# A minibinder for a MarR-family regulator

The target is a putative MarR regulatory protein from Planotetraspora thailandica.

Target sequence: MYMQHMRDGETIAAQARRMALEVRRSCLGVRIGRLNRLVARRFEHALRPLGLSLAQVEVLGALVLIQDPARPADLVNLLAVERSTISRNLALLEKRGYVTTTKTSPTGRSQRVTVTAEGQSVLAHAEQAWAEAQRVVADQLGAHALPTLDAWLEKLASSDEEGYPSP

Starting binder: MNLRLAYLIFRKAPRKLIDEFKELNAKGGPSKEEVRKFKEKLVKEGGLNEAQAQVVVDSAETFKRNPEKMRRFFRLFD

Co-folded model of the target and the binder:
């Protein structure tokens, strides 16, 4: 185990307390995670009457904008989420009739996903709930929130541009 | 701005329009009027709906801030 800040005579317990304090004071990962949970909670509450999670709204929105059949891998890359998360949400959306999957090969390894008319309808009906949650969060965070988040996402995504989907 | 969505949408447009957008961005970026006119062309001639066209033209602001991202984006169409 590497202990980059270990001091002479320091116990493991003292090191753990110092690390715990550092995480609480300055860990970007923990802070972003908490921010996400607080923000997502507002959208999840607003969307509850429609039975949609924010993640499902994001998947449906991407499919509506792409329009043509999309590969699950396109959604993984576009949304920066794990394949298992995409697969789970697609299965849930398909079970509710909001998307369909079509296999382009006998093995089913070349799946394509499209949004259904019912999926488009439920997304359209989510607009008012989404807008109210968006307004509340934007008011609380201030006018610079979205530009700041976009700037951070742009910086963090610079290496991801090397992974553009193939033609 | 997520250029991946713009690519997934724009790769299906006629080559003529892809080349035109490249030219607009190569000159330091389109004016707001040029953006509006090109968006209309994407809808009328490019097979895109309004939302799709908006996603494509929104990329121009990213290209103004980061010309290297512009060059890498358009190389995907070579």
């Amino acid at each position: 185990m590497y202990m980059q800040h270990m001091r002479d005579g320091e116990t493991i317990a003292a090191q753990a307390r110092r690390m715990a304090l550092e995480v609480r004071r300055s860990c970007l990962g923990v802070r972003i995670g908490r921010l996400n949970r607080l923000v997502a909670r507002r959208f999840e509450h607003a969307l509850r009457p429609l039975g949609l999670s924010l993640a499902q709204v994001e998947v449906l929105g991407a499919l509506v904008l792409i329009q043509d059949p999309a590969r699950p891998a396109d959604l993984v890359n576009l949304l920066a989420v794990e394949r298992s998360t995409i697969s789970r949400n697609l299965a849930l959306l398909e079970k509710r009739g909001y998307v369909t999957t079509t296999k382009t090969s006998p093995t089913g390894r070349s799946q394509r996903v499209t949004v259904t008319a019912e999926g488009q309808s439920v997304l359209a009906h989510a607009e008012q709930a989404w807008a109210e949650a968006q307004r509340v969060v934007a008011d609380q965070l201030g006018a610079h929130a979205l530009p700041t988040l976009d700037a951070w996402l742009e910086k963090l995504a610079s290496s991801d541009e090397e992974g553009y989907p193939s033609p | 701005m997520n250029l991946r969505l713009a690519y997934l949408i724009f790769r299906k447009a006629p080559r003529k329009l892809i080349d035109e957008f490249k030219e607009l961005n190569a000159k330091g970026g389109p004016s707001k009027e040029e953006v509006r006119k090109f968006k209309e062309k994407l809808v009328k001639e490019g097979g895109l709906n309004e939302a799709q066209a908006q996603v494509v033209v929104d990329s121009a602001e990213t290209f103004k801030r980061n010309p290297e991202k512009m060059r890498r984006f358009f190389r995907l169409f070579d």

Every structure and effect here is a model's prediction, with no binding measurements behind it.

## Helix 1 and its neighbors

We begin with L3Y+R11G, which is predicted to bind worse than the starting binder, our first baseline. Binder L3 rests against target Y164, whereas tyrosine only grazes it, and glycine gives up R11's hydrogen bond to the target's S166 backbone. Binder Y7 and L8 also lose target P165, suggesting a looser hold on the target's tail.

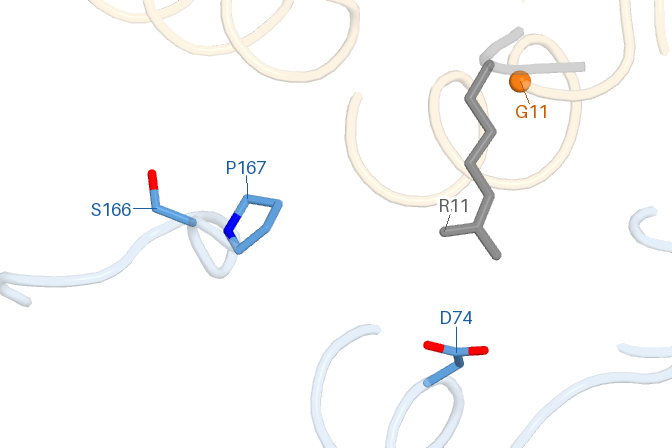
R11G near target D74, S166 and P167, with the old side chain gray, the new one orange and target residues blue. Dashes in these pictures mark polar contacts in a single prediction; the discussion ignores those that don't recur across predictions.

With Q52Y+F73M, the modelled interface deteriorates sharply, and the binder cannot be placed reliably. Binder Q52 normally hydrogen-bonds to target Q67 and the backbone of L65 and I66, a job tyrosine may be too bulky for. Binder F73 only brushes target Y164, though it could matter to the fold.

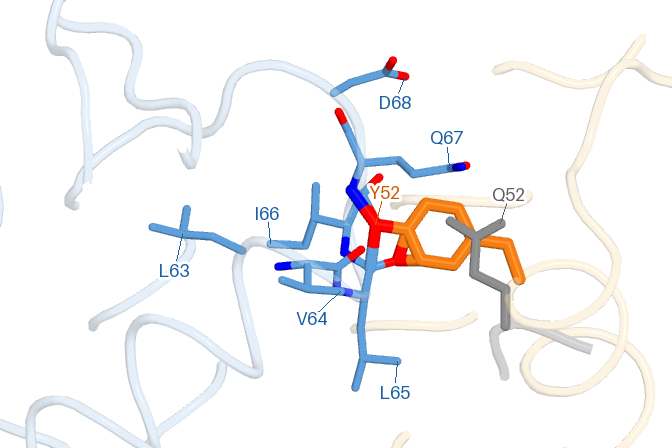
Q52Y beside target residues L63 through D68.

For M1P+L3P, the predicted effect is positive, and this becomes the baseline. Neither proline holds a target contact. Binder positions 3 and 76 lose target Y164, and binder L8 loses P165, so the contacts don't explain the gain. Proline may suit the start of helix 1 by restricting the backbone.

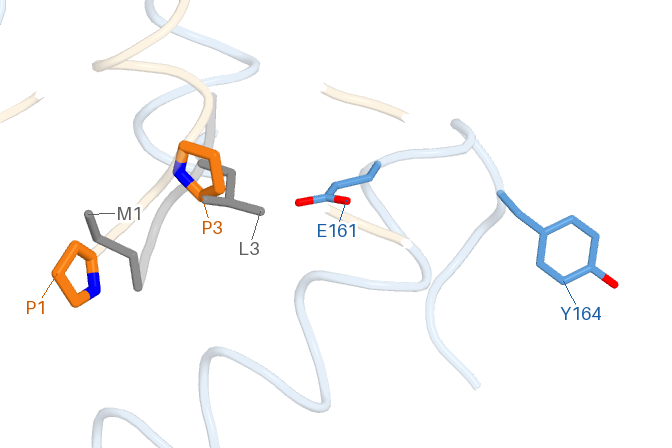
M1P+L3P with target E161 and Y164.

## The hydrophobic patch and its acidic edge

L5A+R72M is computed to be very unfavorable, leaving no trustworthy complex. Binder L5 covers target L65, I66 and L78, a patch alanine is probably too short to fill. Binder R72 only skims target S158, making the leucine the likelier loss.

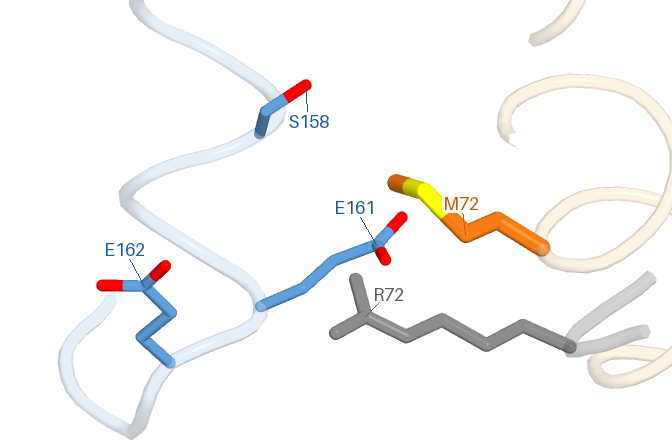
R72M near target S158, E161 and E162.

Next comes L5F+R65V, and the modelled interaction gets much weaker. Phenylalanine keeps the leucine's partners and adds target A62, but valine cannot form binder R65's salt bridge with target E154. Binder R11 also loses its bridge to target D74, while binder N66 gains a hydrogen bond to E154.

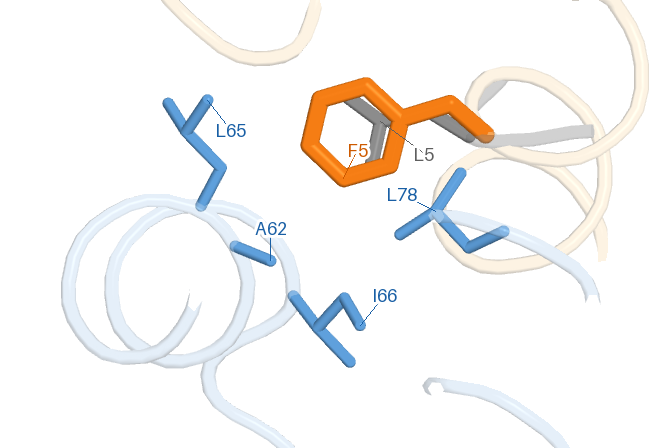
L5F among target A62, L65, I66 and L78.

L5F+R65E is likewise predicted to bind far worse. The same bridges disappear, binder L8 leaves target I66, and an acid now replaces the partner of target E154. Both designs change positions 5 and 65 together, so we cannot separate an oversized ring from a missing positive charge.

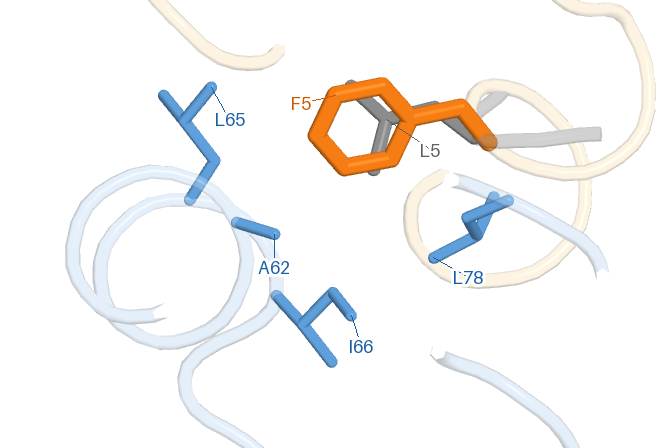
L5F from L5F+R65E, with target A62, L65, I66 and L78.

With R4Y+E68R, the modelled interface improves, and we carry both replacements forward. Like the arginine, binder Y4 lies against target N77 and L78, but it also contacts and hydrogen-bonds to D74. Tyrosine plausibly suits this mixed surface by offering both a ring and a hydroxyl. Binder R68 reaches target S159, where glutamate had no lasting contact, so either replacement may contribute.

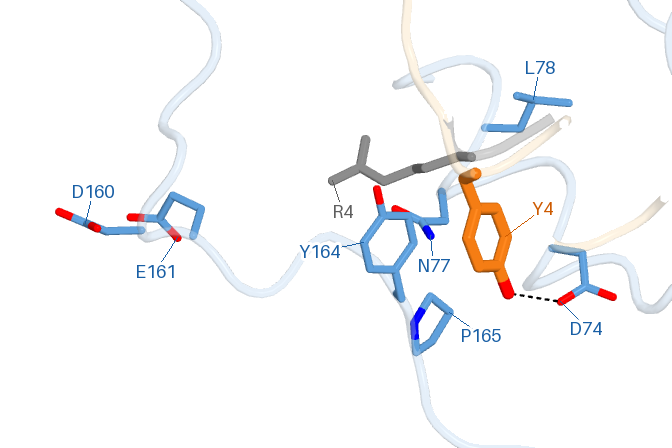
R4Y with target D74, N77, L78, Y164 and P165.

The predicted effect of L8R+A13V is strongly negative, and the binder's position becomes uncertain. Binder L8 sits against target I66 and D74. Arginine might seem a match for that aspartate, but probably puts charge where I66 needs nonpolar cover. Binder A13 has no stable contact to lose.

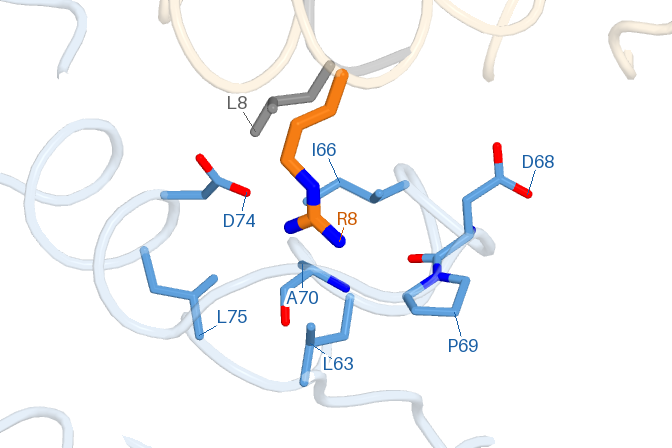
L8R overlaid on the baseline pose, near target I66, D68, P69 and D74.

Y4T+L8R+Q52L+K69N is computed to be highly unfavorable, again without a credible arrangement. It removes the ring at target D74, the leucine on target I66, and the amide bonding to target L65 and Q67. Binder K69 only brushes target E154 and A157. No single replacement can take the blame.

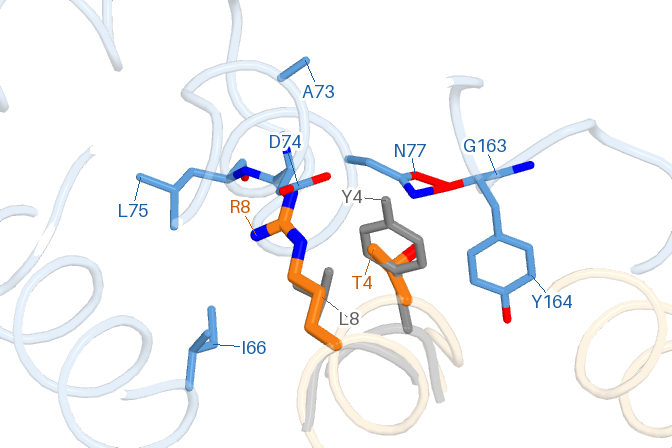
Y4T and L8R overlaid on the baseline pose, near target I66, D74, N77 and Y164.

A51I+N66F leaves the modelled interaction essentially unchanged, so the baseline stays. Binder position 51 still only grazes target L65, while F66 makes fuller contact with target E154 than asparagine did. Binder L8 gains target L78, Y4 switches its hydrogen bond from target D74 to N77, and R68 loses target S159. These exchanges may simply cancel.

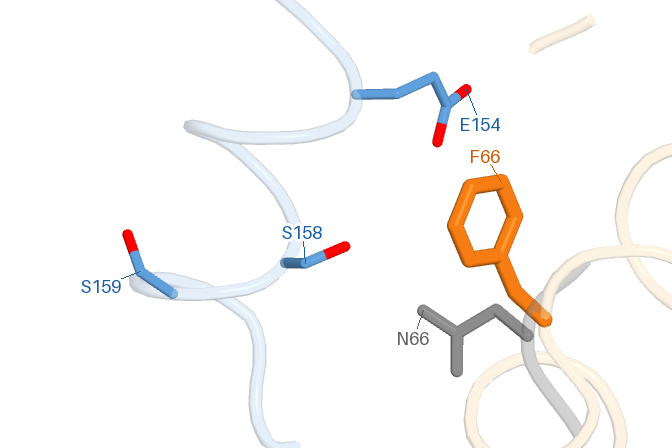
N66F beside target E154, S158 and S159.

With Y4V+R11E, the modelled interaction gets far weaker, and no dependable binding mode emerges. Valine lacks the reach and hydroxyl that binder Y4 brings to target D74, N77 and L78. Binder R11 lightly touches target P69 and D74, so glutamate could add repulsion from that aspartate.

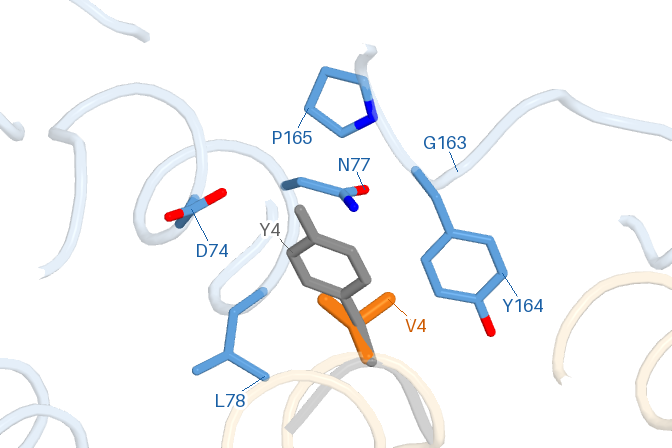
Y4V overlaid on the baseline pose, near target D74, N77, L78 and Y164.

L5R+L8F+K12D+R72S is predicted to bind much worse, with its placement unresolved. The binder leucines covering the target's I66 patch become charged or bulkier, and aspartate replaces a lysine near target D68. Serine also removes the long side chain with which binder R72 now reaches target D160, Y164 and the S159 backbone. Any of these could hurt.

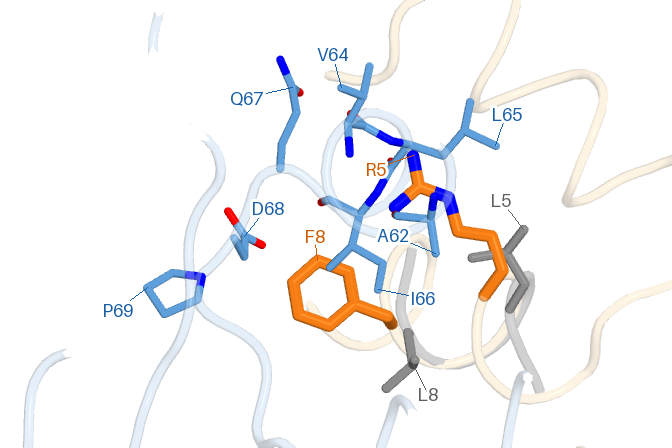
L5R and L8F overlaid on the baseline pose, near target A62, L65, I66 and D68.

For L8R+I9E, the modelled interface deteriorates severely, and the model cannot settle on a complex. Charges replace binder L8, on target I66 and D74, and binder I9, on target L65. Every design containing L8R fares badly, consistent with a need for nonpolar cover, although it never appears alone.

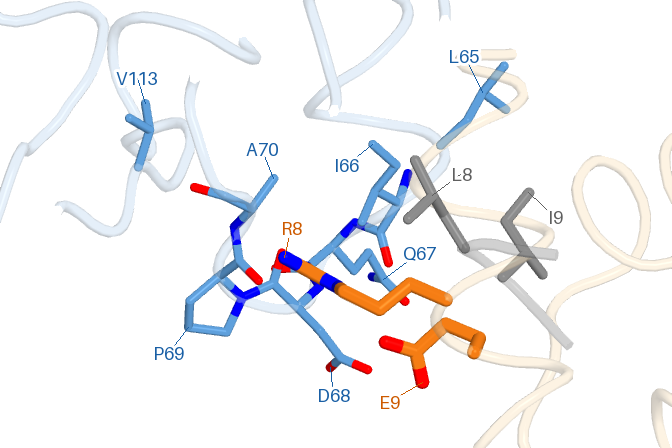
L8R+I9E overlaid on the baseline pose, near target L65, I66, Q67 and D68.

## Helices 4 and 5 and the target's tail

Q52N+L76V has a large negative predicted effect. Asparagine keeps the hydrogen bonds to target Q67 and the L65 backbone, and valine adds target S166 and P167 to its Y164 contact. But the binder shifts: its Y7 gains target Y164 and P165, Y4 trades its bond to target D74 for N77, and L5 and I9 lose target I66 and L65, respectively. Perhaps the shorter amide keeps its bonds at the expense of hydrophobic packing.

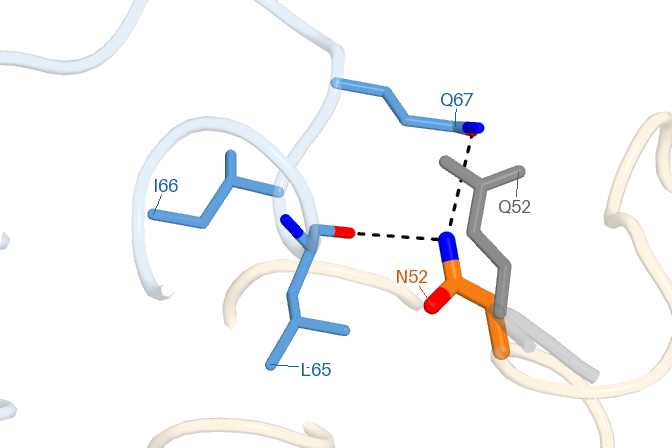
Q52N beside target L65, I66 and Q67.

With K37A+T62V+R72K+L76A, the modelled interaction gets stronger, giving a new baseline. Binder position 37 stays clear of the target, and V62 now brushes target E154. Binder K72 and A76 both retain target Y164, although position 72 gives up S159 and D160, and binder R68 also loses S159. Meanwhile, binder N2 gains target L78, Y4 gains G163, and Y7 gains Y164. Smaller side chains may let the tail settle against helix 1, but no replacement is tested separately.

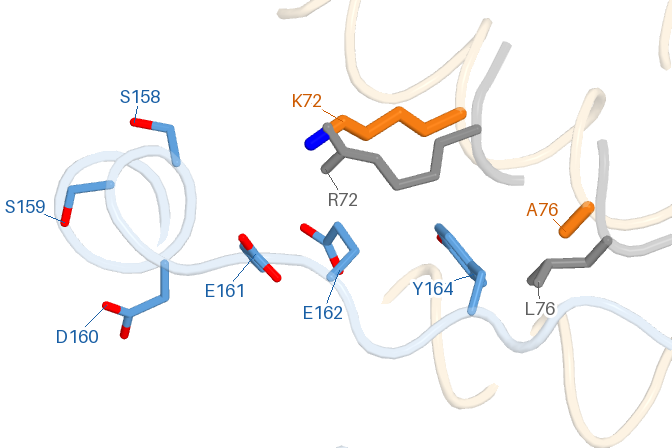
R72K and L76A beside target S158 through E162, and Y164.

R68Q+F73Q is computed to be very unfavorable. Binder position 68 loses its faint contact with target S158. Q73 still meets target Y164, but without phenylalanine's aromatic surface. The recently gained contacts of binder N2, Y4 and Y7 vanish, suggesting that F73 may help organize this region.

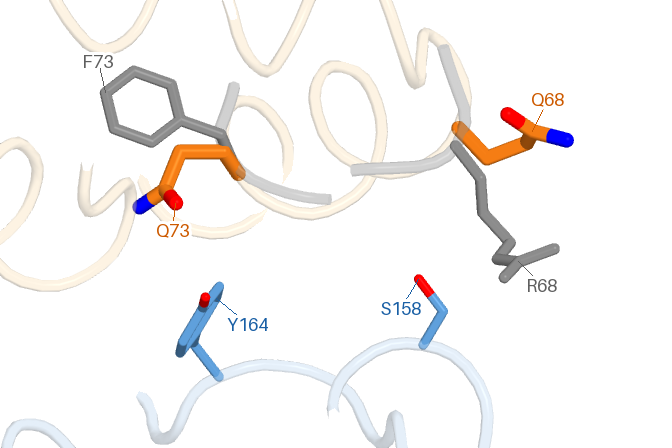
R68Q+F73Q with target S158 and Y164.

Y7M+A76F is predicted to bind worse. Methionine keeps target P165 but loses Y164, while F76 contacts target P165 and P167 instead of Y164. Binder Y4 gains P165, but F73 loses Y164, V55 loses target L65, and K69 loses target S158. Losing one ring and adding another seems to disturb the pocket around Y164.

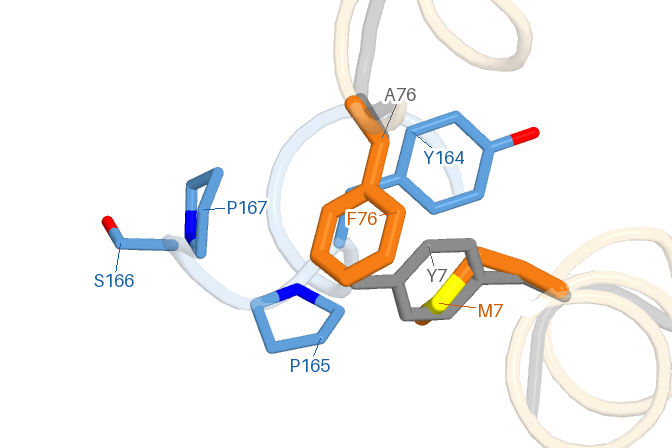
Y7M+A76F beside target Y164, P165, S166 and P167.

## What the target wants

The best design carries M1P+L3P+R4Y+K37A+T62V+E68R+R72K+L76A. It is predicted to bind far better than the starting binder, with a confidently modelled interface.

Final binder: PNPYLAYLIFRKAPRKLIDEFKELNAKGGPSKEEVRAFKEKLVKEGGLNEAQAQVVVDSAEVFKRNPRKMRKFFRAFD

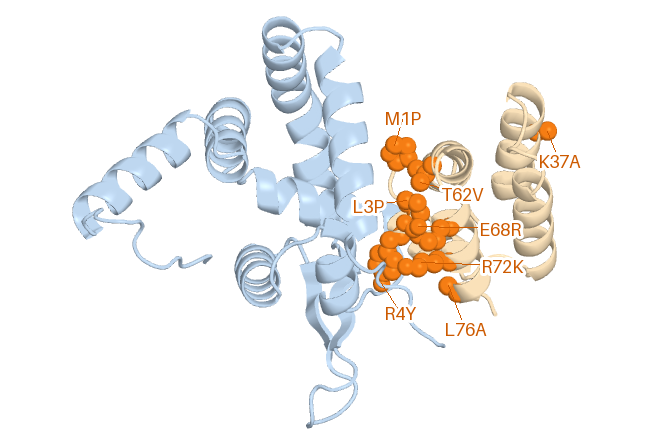
The final complex, with the target pale blue, the binder pale orange and side chains differing from the start as orange spheres.

Because replacements always come in groups, individual preferences remain inferences. The predictions favor aliphatic side chains at binder L5, L8, I9 and V55, covering target L65, I66 and L78. Beside them, they favor tyrosine at binder position 4, spanning target D74, N77 and L78, and glutamine at 52, reaching target Q67 and the neighboring backbone. Positive charges at binder K12 and R65 complement target D68 and E154. Around target Y164, the favored arrangement is aromatic Y7 and F73 on the binder, with lysine at 72 and a small residue at 76.

The predictions argue against charging or resizing the binder's central leucines, shrinking Y4, replacing Q52, or placing acids opposite the target's acids. They also caution against added bulk whose new contacts come at the cost of the hydrophobic patch or the hold on target Y164.